Client: The target is the bacterial flagellar protein FliJ, with this sequence: MKRFKYSLETVLDYKTQVLDNLKTEHAAIVRNVNQKKEEIEQLKEQLNGFQYGFDCTKTQGASIESYWLYDRCIEGMEKKIDEQKVQLNLLERQEEQKKNEVVAANIDTSRYEKLKGRRFNEHQKAEMKEEEAFMEEFVIRGITVAGRMRHGGRG

The starting minibinder has this sequence: MDANELFIAFLKAAMRGDVKEAERLLELFKAEVERMEAAVKAGKESEDTNPELLRFAKGLLQFLENQFEELKQ

Consultant: Every structure and outcome we discuss is a computed prediction, and none rests on a binding measurement.

Client: The first trial changes binder Asn4 to Met. What happens?

Consultant: Asn4, in helix 1, lies against target Tyr70 and hydrogen-bonds to it. The variant is a far poorer predicted binder, with no reliable bound structure. Methionine lacks asparagine's polar amide, so losing that hydrogen bond is a likely cause. The starting design remains the current lead.

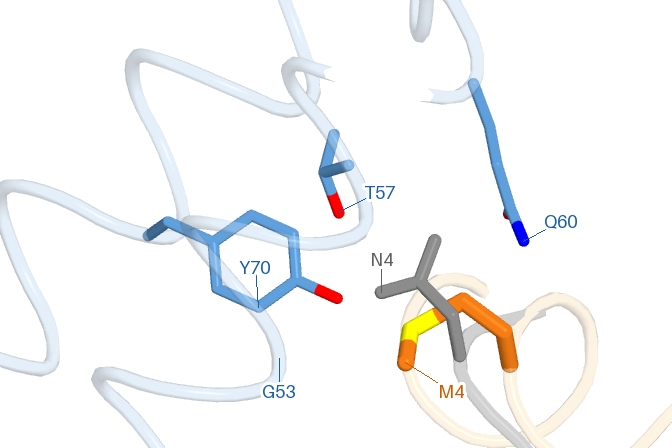
Binder Asn4 to Met near target Gln60 and Tyr70, with the old side chain gray, the new one orange and target residues blue. Here and below, any dashes link polar atoms that lie close in one sampled model; a bond that most other predictions lack is treated as absent in the text.

Client: What about Phe7 to Tyr together with Leu60 to Tyr?

Consultant: Binder Phe7, in helix 1, sits against target Phe50, Tyr70 and Cys73. Binder Leu60, in helix 3, meets target Gly49 and Phe50. The pair gives a much poorer predicted binder that cannot be placed with confidence. A buried hydroxyl at position 7 or extra bulk at 60 could be responsible, but this trial cannot separate them.

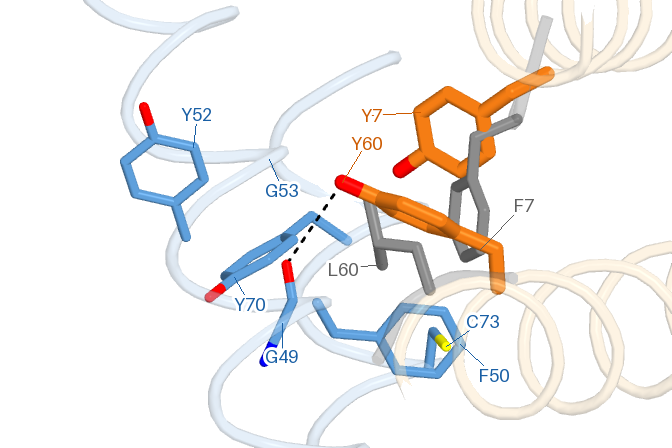
Binder Phe7 to Tyr and Leu60 to Tyr, with target Gly49, Phe50, Tyr70 and Cys73.

Client: How does Gln62 to Lys fare?

Consultant: Binder Gln62, in helix 3, only grazes target Gln42 and Gln46. With lysine, the design is a poorer predicted binder than the current lead, and its placement is uncertain. A neutral amide may suit those target glutamines better than a long, charged side chain.

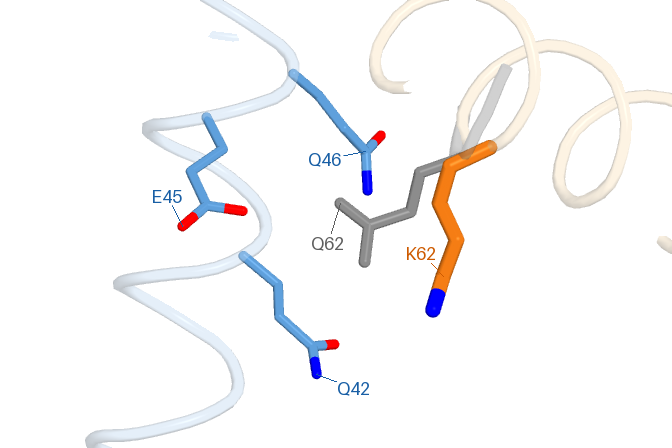
Binder Gln62 to Lys, with target Gln42, Glu45 and Gln46.

Client: And Ile8 to Glu?

Consultant: Binder Ile8, in helix 1, rests on target Leu69 and Tyr70. This substitution makes a far poorer predicted binder, and no dependable complex emerges. Glutamate probably pays a high price for leaving water to sit on that largely nonpolar surface.

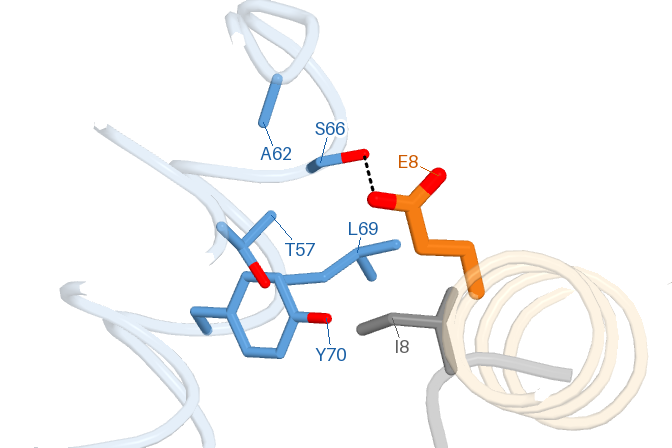
Binder Ile8 to Glu, with target Ser66, Leu69 and Tyr70.

Client: Suppose Leu60 to Glu comes with Asn66 to Ala.

Consultant: Both are in binder helix 3, where Leu60 covers target Gly49 and Phe50, while Asn66 just brushes target Gln46. The result is a much poorer predicted binder without a trustworthy pose. I suspect the charge placed against target Phe50, though the alanine may contribute.

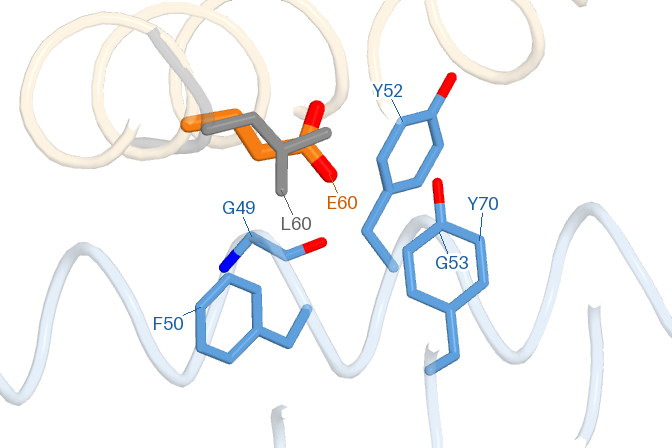
Binder Leu60 to Glu, laid onto the earlier design's pose, with target Gly49 and Phe50.

Client: What does Phe56 to Val do?

Consultant: Binder Phe56, in helix 3, leans on target Asn48 and Tyr52. The valine variant is a far poorer predicted binder, and its contacts cannot be read reliably. Valine branches close to the backbone and tends to sit awkwardly in helices, so its shape may matter more than the missing ring.

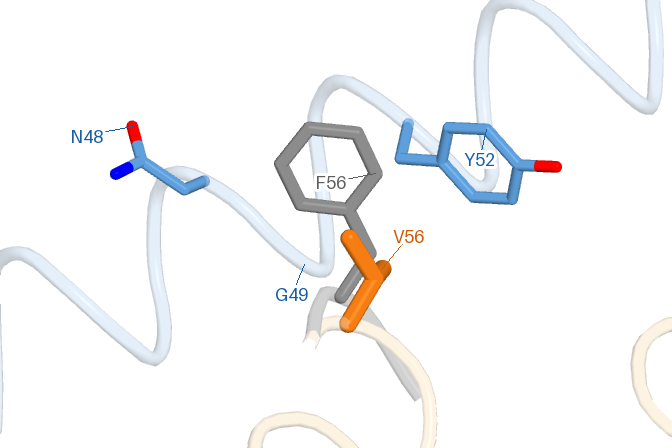
Binder Phe56 to Val, with target Asn48, Gly49 and Tyr52.

Client: And Leu11 to Pro with Phe56 to Glu?

Consultant: Binder Leu11, in helix 1, makes only glancing contact with target Cys73, and binder Phe56 meets target Asn48 and Tyr52. This is a much poorer predicted binder, with no credible docking arrangement. Proline could disrupt helix 1, and glutamate could be unwelcome beside the target's aromatic ring. Neither effect is isolated.

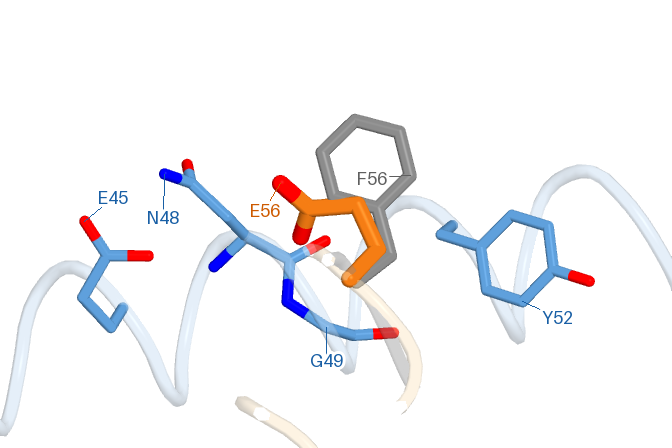
Binder Phe56 to Glu, laid onto the earlier design's pose, with target Glu45, Asn48 and Tyr52.

Client: What comes of Leu53 to Ala?

Consultant: Binder Leu53, in helix 3, lies against target Tyr52. Alanine gives a better predicted binder, which becomes the current lead. Binder Ala53 still touches target Tyr52, while binder Asn4 loses its packing against target Tyr70. The contacts do not readily explain the gain, but a small, helix-favoring residue may leave target Tyr52 more room.

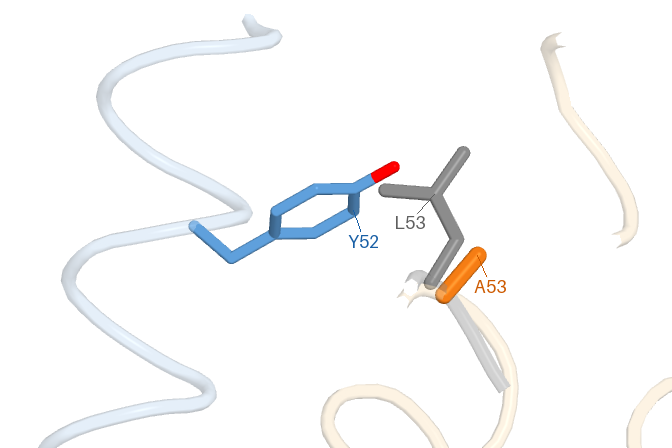
Binder Leu53 to Ala, with target Tyr52.

Client: With Ala53 carried forward, what does Gln62 to Lys do?

Consultant: In the current lead, binder Gln62 sits against target Gln42 and Gln46. The lysine variant is again a poorer predicted binder. It keeps the contact with target Gln46 but loses Gln42. Binder Asn4 regains its packing against target Tyr70, but the salt bridge from binder Arg55 to target Glu45 disappears. The added positive charge may unsettle this polar patch.

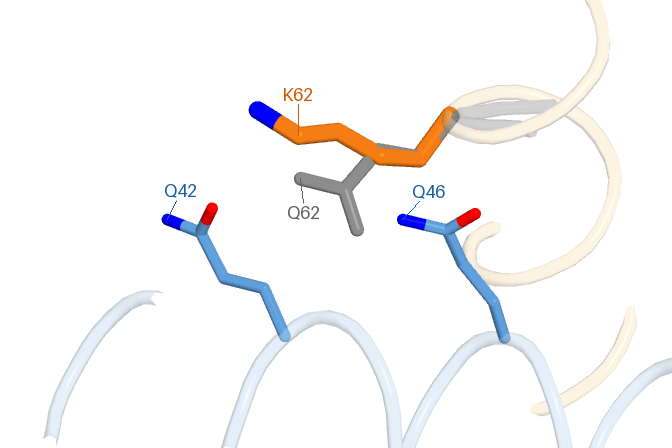
Binder Gln62 to Lys, with target Gln42 and Gln46.

Client: How about Lys12 to Arg plus Arg55 to Asp?

Consultant: Binder Lys12, in helix 1, touches target Leu69 and forms a salt bridge with target Glu65. Binder Arg55, in helix 3, pairs with target Glu45. Together the substitutions yield a far poorer predicted binder with no convincing pose. Aspartate facing glutamate suggests repulsion, although the bulkier arginine at position 12 cannot be cleared.

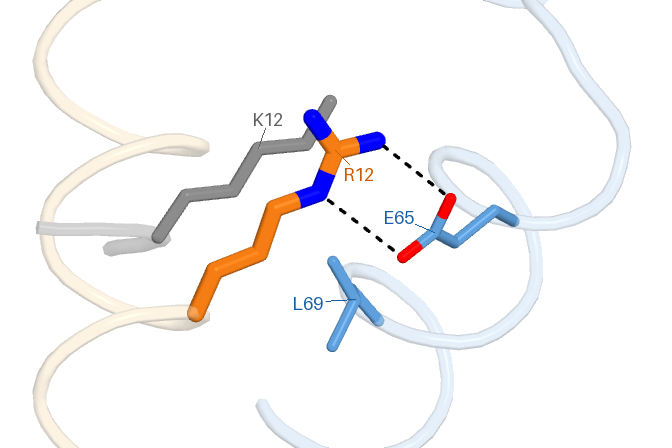
Binder Lys12 to Arg, with target Glu65 and Leu69.

Client: What happens with Phe7 to Leu?

Consultant: Binder Phe7 nestles among target Phe50, Tyr70 and Cys73. Leucine leaves a much poorer predicted binder, whose position on the target is unresolved. Being nonpolar is apparently not enough here: leucine probably cannot match the reach and flat face of a ring between two aromatic neighbors.

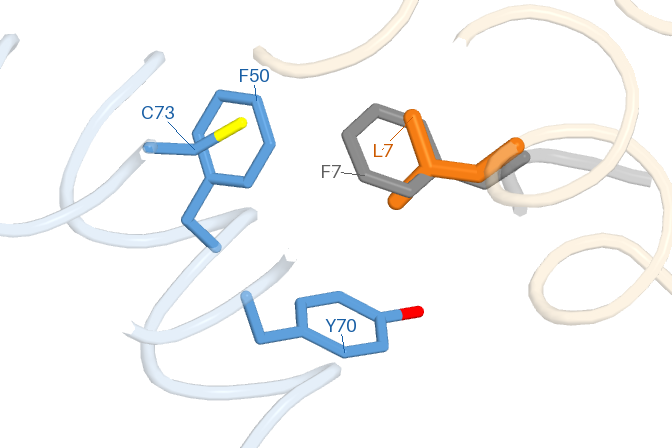
Binder Phe7 to Leu, with target Phe50, Tyr70 and Cys73.

Client: And Lys12 to His combined with Gly59 to Thr?

Consultant: Binder Lys12 contacts target Glu65 and Leu69, while binder Gly59, in helix 3, skims target Glu45 and Gln46. The combination is a far poorer predicted binder and gives no reliable complex. Mostly uncharged histidine would likely give up the salt bridge, and threonine could crowd the space beside glycine. Either or both may be at fault.

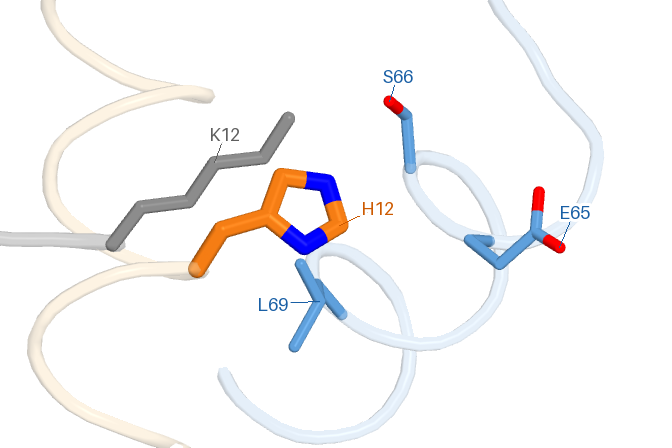
Binder Lys12 to His, with target Glu65, Ser66 and Leu69.

Client: What does Leu60 to Tyr do alone?

Consultant: Binder Leu60 fits against target Gly49 and Phe50. By itself, tyrosine makes a much poorer predicted binder that cannot be confidently docked. The target's glycine probably lets the helices approach closely, leaving too little room for a large ring. This substitution could account for the earlier result with Phe7 to Tyr, whose own effect remains unknown.

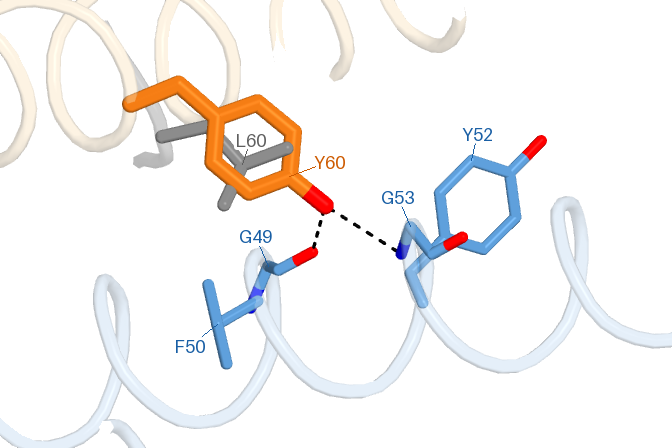
Binder Leu60 to Tyr, with target Gly49, Phe50, Tyr52 and Gly53.

Client: How does Asp2 to Asn turn out?

Consultant: Binder Asp2 sits in a loop at the start of the chain and has no consistent target contact. The variant is a better predicted binder and becomes the current lead, keeping Ala53. Binder Asn2 lightly brushes target Gln60, and binder Asn4 settles against target Tyr70 again. Removing a negative charge may help the start of helix 1 seat itself, though such faint contact is thin evidence.

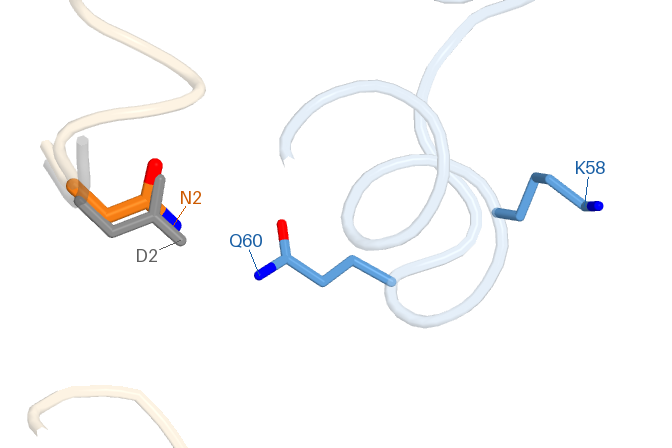
Binder Asp2 to Asn, with target Lys58 and Gln60.

Client: What about Ile8 to Gln?

Consultant: In the current lead, binder Ile8 contacts target Ser66, Leu69 and Tyr70. Glutamine produces a far poorer predicted binder, with no dependable pose. Since neutral glutamine and charged glutamate both fare badly, the shared problem is probably the loss of nonpolar packing.

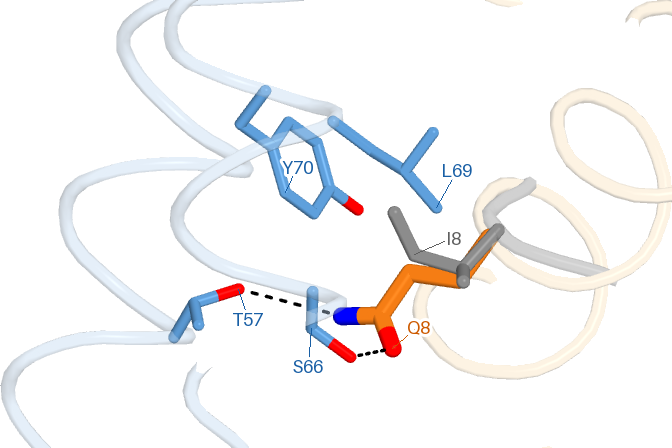
Binder Ile8 to Gln, with target Ser66, Leu69 and Tyr70.

Client: And Met15 to Ala together with Phe56 to Ala?

Consultant: Binder Met15, in helix 1, touches target Leu69, and binder Phe56 now spans target Asn48, Gly49 and Tyr52. The double substitution is a better predicted binder, so both alanines join the current lead.

Binder Ala15 makes no lasting target contact, binder Ala56 keeps only target Tyr52, and binder Lys12 loses its contact with target Leu69. Those losses do not explain the improvement, and neither substitution can take the credit alone. The ring at position 56 is evidently dispensable in this setting, and alanine may suit the helix and its close neighbors better than valine or glutamate.

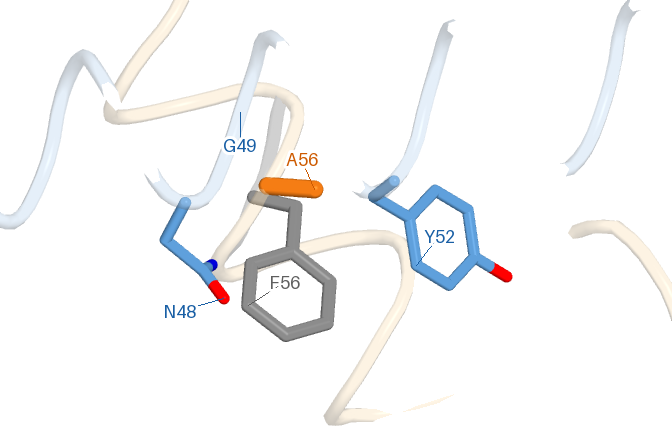
Binder Phe56 to Ala, with target Asn48, Gly49 and Tyr52.

Client: What does Phe63 to Ile do?

Consultant: Binder Phe63, in helix 3, presses against target Gln46, Phe50 and Met77. The isoleucine variant is a much poorer predicted binder, without a reliable bound structure. A shorter, branched side chain probably cannot span that patch as the ring does, so Phe63 stays.

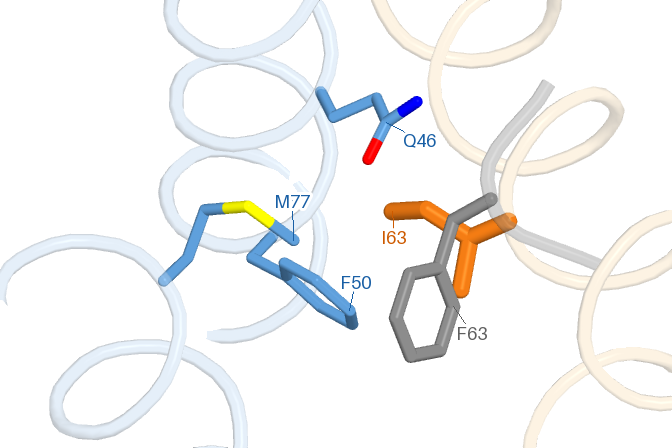
Binder Phe63 to Ile, with target Gln46, Phe50 and Met77.

Client: Which design ranks best overall?

Consultant: The one carrying Asp2 to Asn, Met15 to Ala, Leu53 to Ala and Phe56 to Ala. It is a far better predicted binder than the starting design, and its interface is modelled with confidence. Its sequence is: MNANELFIAFLKAAARGDVKEAERLLELFKAEVERMEAAVKAGKESEDTNPEALRAAKGLLQFLENQFEELKQ

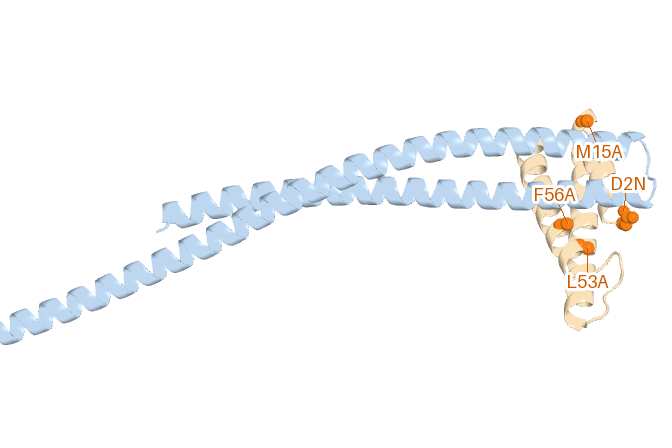
The whole final complex, with the target pale blue, the binder pale orange and side chains that differ from the start as orange spheres.

Client: So what does this target want from a binder?

Consultant: The predictions favor a nonpolar center built from binder helices 1 and 3. Binder Phe7 and Phe63 supply rings around target Phe50, binder Ile8 covers target Leu69 and Tyr70, and binder Leu60 offers a medium-sized nonpolar side chain over target Gly49.

Around that center they favor matched polar partners. Binder Asn4 and Gln62 use neutral amides to hydrogen-bond to target Tyr70 and Gln46, respectively. Binder Lys12 and Arg55 offer positive charges to target Glu65 and Glu45, though neither is tested alone. Beside target Tyr52, alanine is favored at binder position 53, and at 56 when accompanied by Ala15. At binder position 2, asparagine ranks above aspartate.

The predictions argue against methionine at binder position 4, polar side chains at 8, valine at 56, tyrosine at 60, lysine at 62, and trading the rings at 7 or 63 for branched aliphatic side chains. Proline in helix 1 and acidic residues at 55, 56 or 60 also look unfavorable, but that evidence comes only from paired substitutions.